User: The target is the PTS system N-acetylmuramic acid-specific EIIBC component from Psychromonas.

Target sequence: MEETIQEVINAVGGKDNIDSCTNCMTRLRLSLKDKNNADHLQIKRISGVFGVIETDQQLQIVLGPGKAQKAAEVLKNLVA

Starting binder: GKRKFLKEAISRMNKKQREDFKEFWEDIQLSKNDGSFSSSDFKDYVRNQGREFFIKLLAPNFPLSPKEEKRKAEIFAEALLELAQ

Co-folded model of the target and the binder:
Amino acid sequence: MEETIQEVINAVGGKDNIDSCTNCMTRLRLSLKDKNNADHLQIKRISGVFGVIETDQQLQIVLGPGKAQKAAEVLKNLVA
Amino acid sequence: GKRKFLKEAISRMNKKQREDFKEFWEDIQLSKNDGSFSSSDFKDYVRNQGREFFIKLLAPNFPLSPKEEKRKAEIFAEALLELAQ
Repeated sequence: MEETIQEVINAVGGKDNIDSCTNCMTRLRLSLKDKNNADHLQIKRISGVFGVIETDQQLQIVLGPGKAQKAAEVLKNLVA
Repeated sequence: GKRKFLKEAISRMNKKQREDFKEFWEDIQLSKNDGSFSSSDFKDYVRNQGREFFIKLLAPNFPLSPKEEKRKAEIFAEALLELAQ
């Protein structure tokens, strides 16, 4: 999980581009400072990522059931 | 059959679980329409994630042994795959 989340951090423009993260059951949800720094194709190629969804408020990364909570915890630790 | 068990599993969901299931179903539809998967990879994706959804969220709604959990998870996943195709 830690390696996967480091790849996500790199693909979204680095830890300094991440304002906050949370999760739902299946998705890691990121608030980014500049959404243009996120490389959607790079994110989609990460092992364990099943989709990428951009809304007005968030970039959402589909990790599947039972993965997103741990992913959010790992990400918070890595960017702290 | 498989569809009957799927209906039973849905009927046992609380409000939070139903919202989680709706989002999970949307994820499956996005993956199908995205074209990111071959047909066989899509089937594996639905089976694997369907079993995981059942085990993590729904299995506690039933009085199941670990062996029965595995069997019911497979039935749930196959029912989802049948509907997703």

All structures and changes in binding here are computed predictions, not laboratory measurements.

What happens with binder Gln49 to Leu?

Model: Gln49, in helix 3, rests against target Phe50 and Pro65. The substitution is predicted to destabilize the complex and is dropped. The variant has no reliable pose, so the cause is uncertain, though the site may prefer a polar amide to a branched hydrocarbon.

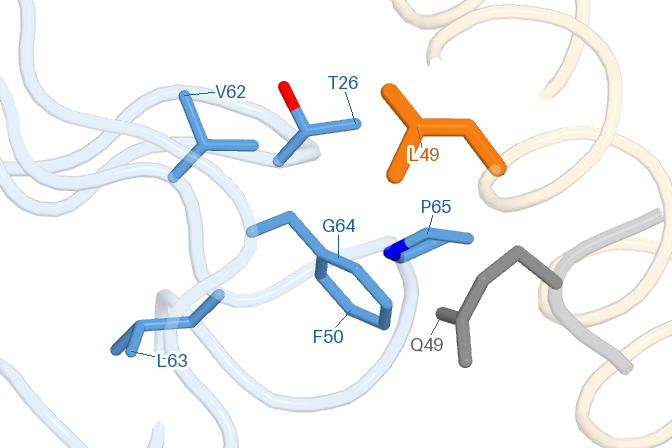
Binder Gln49 to Leu near target Phe50 and Pro65, with the old side chain gray, the new one orange and target residues blue. Throughout, dashed lines are the polar contacts of just the one model drawn; the text follows the consensus of the predictions, so the two can differ.

User: What about Asp20 to Tyr with Glu23 to Asp?

Model: Both lie in binder helix 2. Asp20 touches target Met25, while Glu23 contacts target Cys24 and Arg27, hydrogen-bonds to Thr26 and forms a salt bridge with Arg29. Predicted binding is greatly reduced, so the starting design stays. The variant cannot be placed confidently. Added bulk at 20 or a shorter acid at 23 could be responsible.

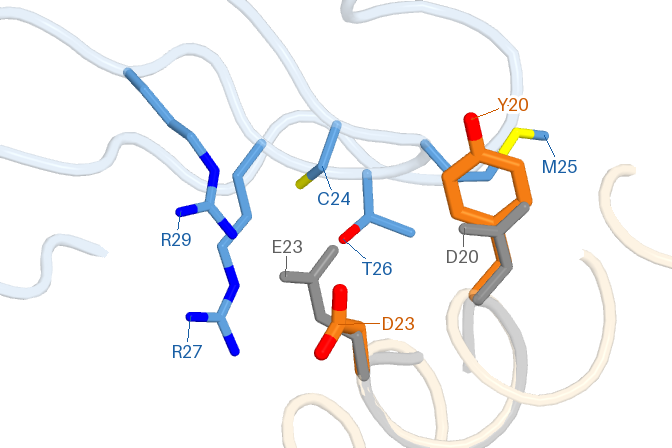
Binder Asp20 to Tyr and Glu23 to Asp, overlaid on the earlier pose, near target Met25, Thr26 and Arg29.

User: And Leu57 to Val?

Model: Leu57, in binder helix 3, lies against target Met25. The modelled interface improves, making this the best design so far. Valine keeps the same partner, so the contacts do not explain the gain, although a smaller hydrophobic group may fit more easily.

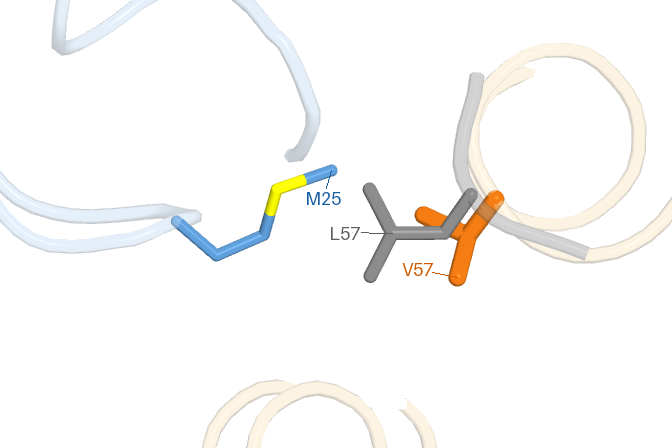
Binder Leu57 to Val beside target Met25.

User: How do Phe37 to Ile and Phe53 to Ile fare?

Model: Phe37, in a binder loop, grazes target Phe50, and Phe53, in helix 3, sits against target Pro65. The pair is predicted to be deleterious and is not kept. Ile37 has no lasting contact, and Ile53 meets target Met25 instead. Binder Glu52 gains Pro65, but binder Asp34 loses its salt bridge to target Lys44, and binder Gln49 leaves Phe50. An aromatic face may suit the proline better, though neither substitution is tested alone.

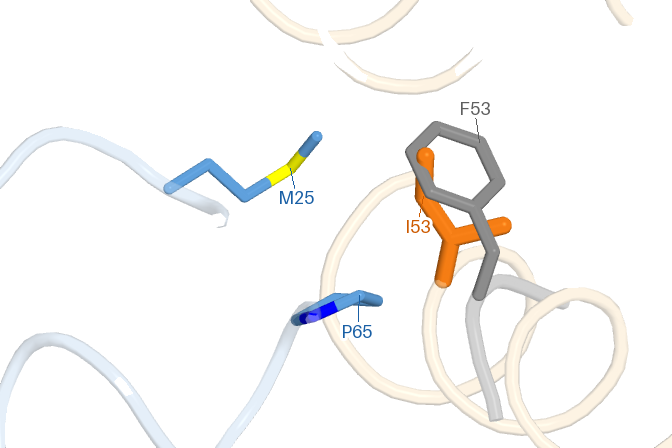
Binder Phe53 to Ile with target Met25 and Pro65.

User: What about Tyr45 to Arg with Lys56 to Leu?

Model: In binder helix 3, Tyr45 leans on target Phe50 and Lys56 just reaches target Gly66. Together the substitutions are predicted to stabilize the complex, and both carry forward. Arg45 lies against Phe50 and hydrogen-bonds to its backbone, Leu56 contacts target Met25, and binder Glu52 picks up target Pro65. The gain may come from the hydrogen bond, the added hydrophobic contact or both.

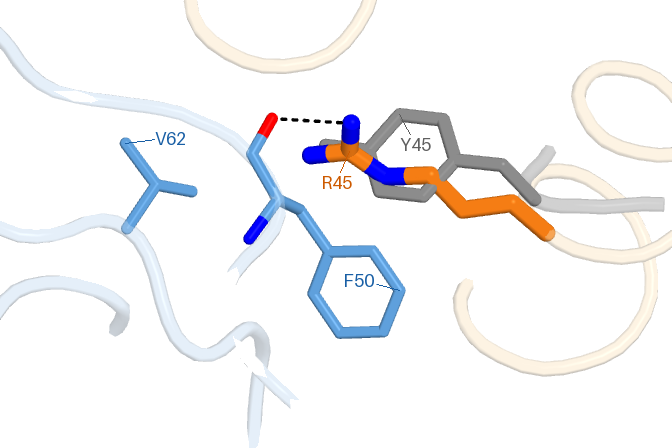
Binder Tyr45 to Arg with target Phe50 and Val62.

User: What does Asp20 to Leu do?

Model: Binder Asp20 touches target Met25. With leucine, the modelled interface deteriorates sharply, so aspartate stays. Leu20 still meets Met25, and binder Ser31 and Gln49 gain target Phe50 and Gly64, respectively. However, binder Glu23 loses a hydrogen bond to target Thr26. Aspartate may support this polar neighborhood, even though its direct partner is hydrophobic.

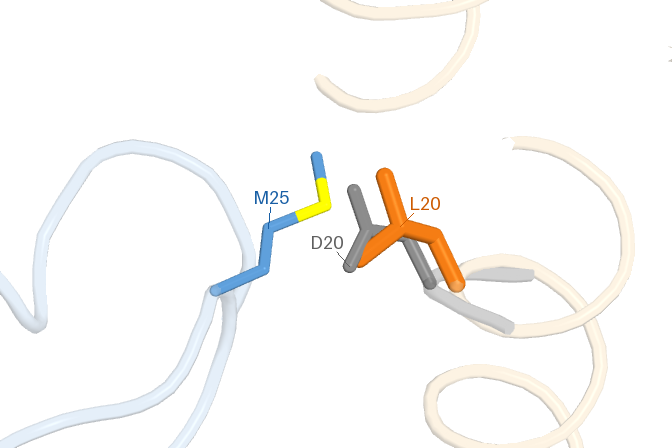
Binder Asp20 to Leu beside target Met25.

User: And Glu23 to Asp with Asp27 to Ser?

Model: Both helix 2 acids hydrogen-bond to target Thr26. Glu23 also touches target Cys24 and Arg27 and pairs with Arg29, while Asp27 pairs with Arg27 and touches target Val62. The combination is predicted to be strongly deleterious and is discarded. Asp23 bonds to target Met25 and Thr26, but its salt bridge moves to Arg27. Ser27 hydrogen-bonds to Thr26 and Arg27. Binder Ser31 and Phe42 gain target Phe50, while binder Glu52 loses target Pro65. One short acid probably cannot replace two acids engaging both arginines.

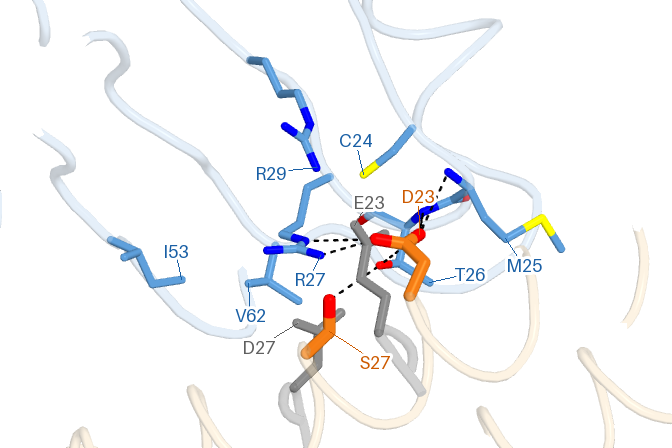
Binder Glu23 to Asp and Asp27 to Ser with target Thr26, Arg27 and Arg29.

User: What about Asp27 to Glu, Ser31 to Trp and Asp34 to Gln?

Model: Binder Asp27 engages target Thr26, Arg27 and Val62. Ser31, a helical turn along, brushes target Phe50, and loop residue Asp34 pairs with target Lys44. Predicted binding is improved, and all three join the best design so far. Glu27 keeps its hydrogen bond and salt bridge while adding packing against Thr26 and Arg27. Trp31 rests on Phe50 and hydrogen-bonds to its backbone, and Gln34 has no stable partner. Binder Glu23 gains a backbone hydrogen bond with Arg27 but loses target Cys24 and a bond to Thr26, and binder Phe24 draws back from Thr26. The longer acid and large ring plausibly outweigh these losses.

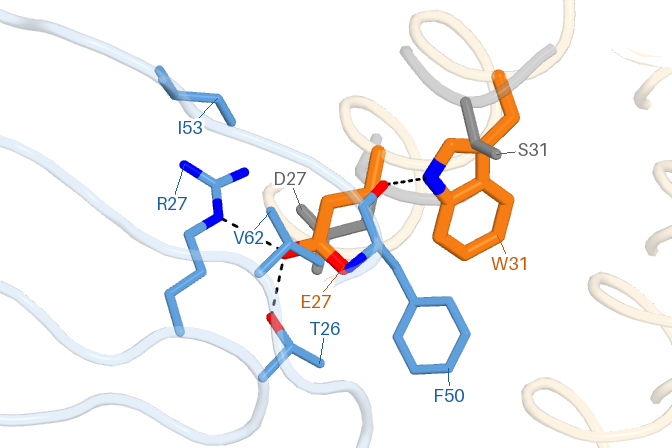
Binder Asp27 to Glu and Ser31 to Trp with target Thr26, Arg27 and Phe50.

User: How about Glu26 to Tyr, Leu30 to Glu and Phe53 to Arg?

Model: Binder Glu26 forms a salt bridge with target Arg27, Leu30 skims target Gly51 and Ile53, and Phe53 contacts target Met25 and Pro65. This set is predicted to destabilize the complex severely and is dropped. No dependable pose emerges. Removing a salt bridge and placing charges beside nonpolar surfaces could each contribute.

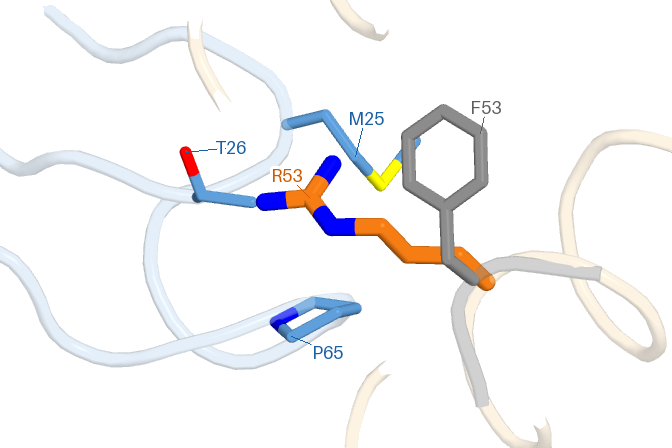
Binder Phe53 to Arg, overlaid on the earlier pose, with target Met25 and Pro65.

User: What comes of Trp31 to Val with Arg45 to Phe?

Model: Both binder residues lie against target Phe50, and Trp31 also bonds to its backbone. Predicted binding is greatly reduced, and neither substitution is kept. The new contacts are uncertain, but neither new side chain can donate a hydrogen bond, suggesting that hydrophobicity alone is insufficient here.

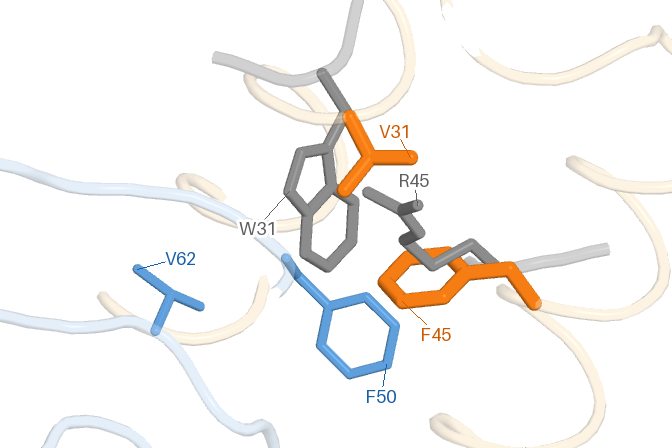
Binder Trp31 to Val and Arg45 to Phe with target Phe50 and Val62.

User: And Glu52 to Leu with Leu56 to Arg?

Model: In the best design so far, both helix 3 residues touch target Pro65. The modelled interface deteriorates, so the pair is set aside. Leu52 keeps that contact, and Arg56 hydrogen-bonds to the Pro65 backbone but sits near target Lys67. Binder Gln49 shifts from Pro65 to target Phe50, and binder Phe53 loses target Met25. Repulsion between Arg56 and Lys67 may cost more than the new bond provides.

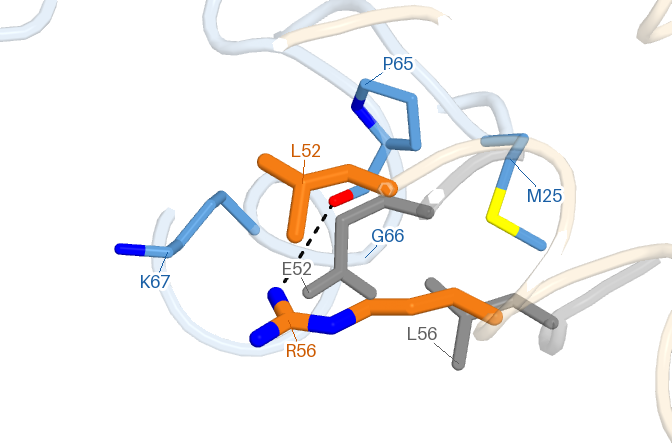
Binder Glu52 to Leu and Leu56 to Arg with target Met25, Pro65 and Lys67.

User: What about Phe24 to Ile, Arg45 to Met and Leu56 to Tyr?

Model: Binder Phe24 lightly contacts target Thr26 and Pro65, Arg45 meets target Phe50, and Leu56 meets Pro65. The trio is predicted to be highly deleterious and is not carried forward. Without a trustworthy pose, contacts offer no explanation. Losing the charged tip at 45 is one possibility, and poorer fit at 24 or 56 is another.

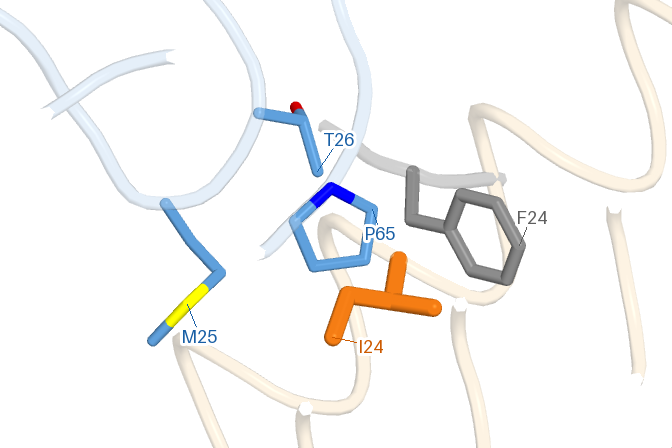
Binder Phe24 to Ile with target Met25, Thr26 and Pro65.

User: How does the trial with Glu27 to Asp, Gln49 to His and Glu52 to Lys go?

Model: Binder Glu27 engages target Thr26, Arg27 and Val62, while Gln49 and Glu52 touch target Pro65. Predicted binding is much reduced, leaving the best design so far in place. Asp27 retains the polar bonds but packs less, His49 contacts target Phe50 and Pro65, and Lys52 hardly reaches Pro65. Binder Glu23 and Phe24 regain earlier contacts around Thr26, though Glu23 loses its backbone bond with Arg27. Looser packing at 27 and 52 may matter, but histidine could also contribute.

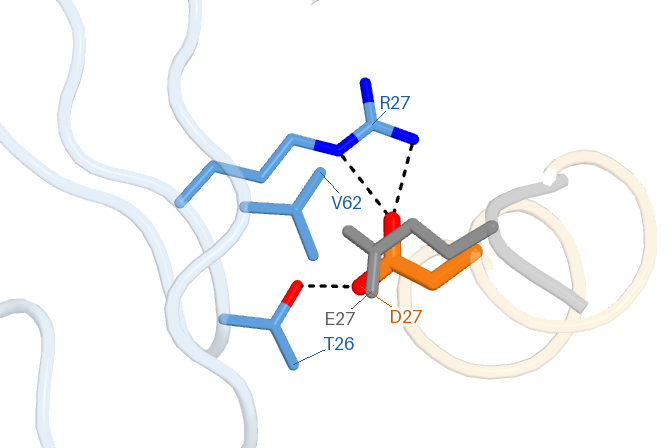
Binder Glu27 to Asp with target Thr26, Arg27 and Val62.

User: And Arg45 to Phe with Gln49 to His?

Model: These binder residues rest on target Phe50 and Pro65, respectively. The pair is predicted to destabilize the complex greatly and is dropped. The binder's placement is uncertain. Rigid rings may fit here less well than flexible polar chains.

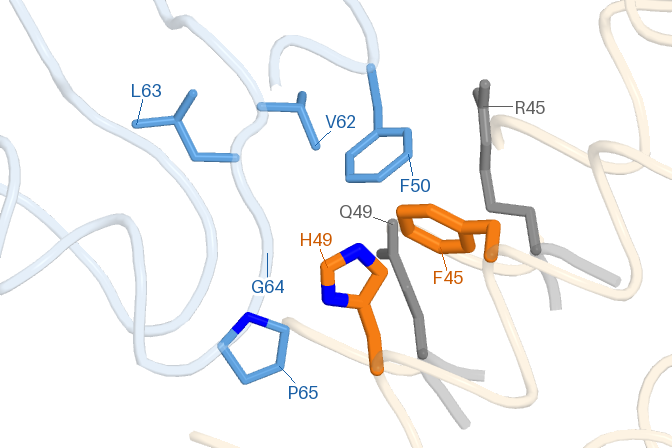
Binder Arg45 to Phe and Gln49 to His with target Phe50 and Pro65.

User: What does Arg45 to Val do alone?

Model: Binder Arg45 lies against target Phe50. The modelled interface deteriorates markedly, so arginine stays. Valine still touches Phe50, so the contacts do not account for the loss. Arginine's reach, or a positive charge near the aromatic ring, may be important, which would also fit the trials containing phenylalanine or methionine here.

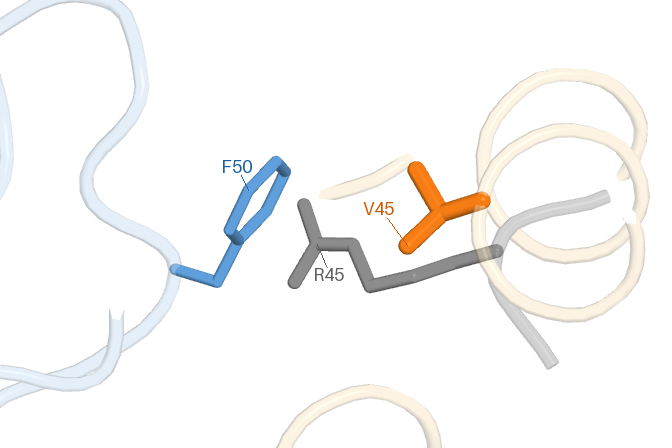
Binder Arg45 to Val beside target Phe50.

User: And Glu23 to Trp?

Model: Binder Glu23 has packing and a backbone hydrogen bond with target Arg27, plus a salt bridge with target Arg29. Tryptophan is predicted to be strongly deleterious and is rejected. No reliable arrangement is found, plausibly because a bulky neutral ring cannot replace an acid beside two arginines.

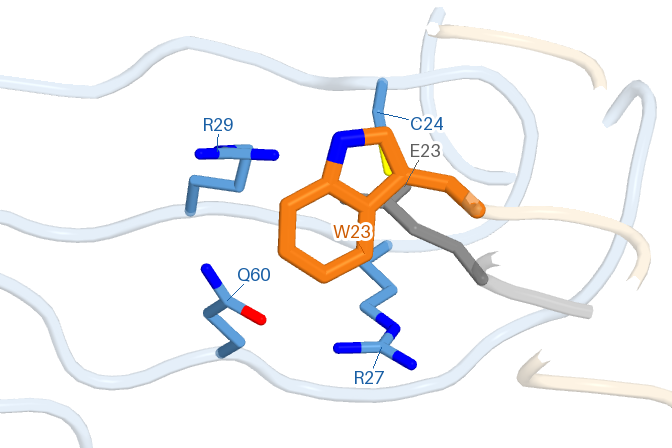
Binder Glu23 to Trp with target Cys24, Arg27 and Arg29.

User: What about Glu27 to Lys with Phe53 to Leu?

Model: Binder Glu27 bonds to target Thr26 and Arg27 and touches Val62, while Phe53 spans target Met25 and Pro65. Predicted binding is sharply reduced, and both original residues stay. The pose is too uncertain to give contacts. Lysine probably repels Arg27, and losing the ring at 53 may add to the cost.

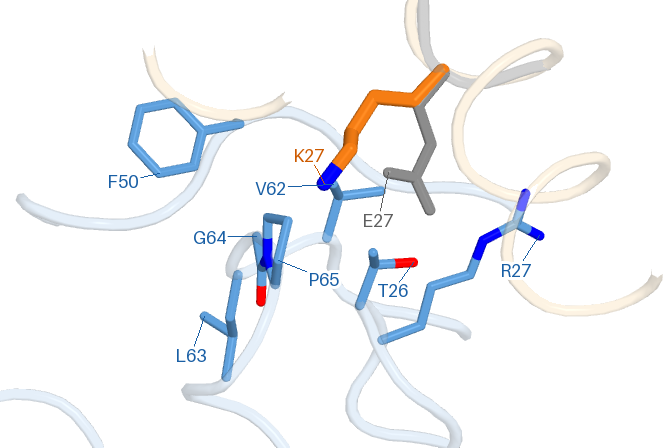
Binder Glu27 to Lys, overlaid on the earlier pose, with target Thr26, Arg27 and Val62.

User: How about Ser39 to Asp, Asp41 to Ala and Leu83 to Val?

Model: Ser39 and Asp41 in binder helix 3 and Leu83 in helix 4 have no persistent target contact. The set is predicted to be deleterious and is not kept. The replacements have no steady partners either, so contacts cannot explain this. An effect on the binder's own fold is possible.

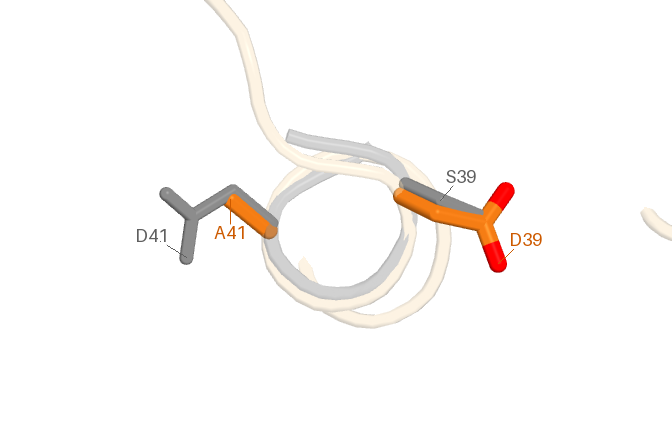
Binder Ser39 to Asp and Asp41 to Ala, with no target residue close enough to draw.

User: Which design is best overall?

Model: It combines Asp27 to Glu, Ser31 to Trp, Asp34 to Gln, Tyr45 to Arg, Lys56 to Leu and Leu57 to Val. Predicted binding is greatly improved over the start, and the interface is confidently modelled.

Final binder: GKRKFLKEAISRMNKKQREDFKEFWEEIQLWKNQGSFSSSDFKDRVRNQGREFFILVLAPNFPLSPKEEKRKAEIFAEALLELAQ

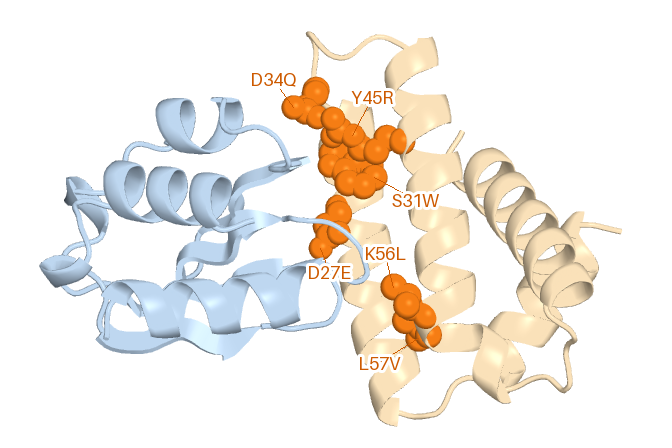
The whole final complex, with the target pale blue, the binder pale orange and side chains that differ from the start as orange spheres.

User: What does this target want from a binder?

Model: The predictions favor an acidic face on binder helix 2: Glu23 pairing with target Arg29, Glu26 and Glu27 pairing with target Arg27, and Asp20 beside target Met25. Around target Phe50, they favor large side chains that combine packing with a polar group, namely binder Trp31 and Arg45. Over target Met25 and Pro65, they favor aromatic Phe53, aliphatic Leu56 and compact Val57 on the binder, flanked by Gln49 and Glu52. Single substitutions support the choices at 20, 23, 45, 49 and 57, while the others rest on combined changes.

The predictions disfavor shortening, removing or reversing the helix 2 acids, putting hydrophobic residues at binder positions 20, 45 or 49, and placing a positive charge at 56, close to target Lys67.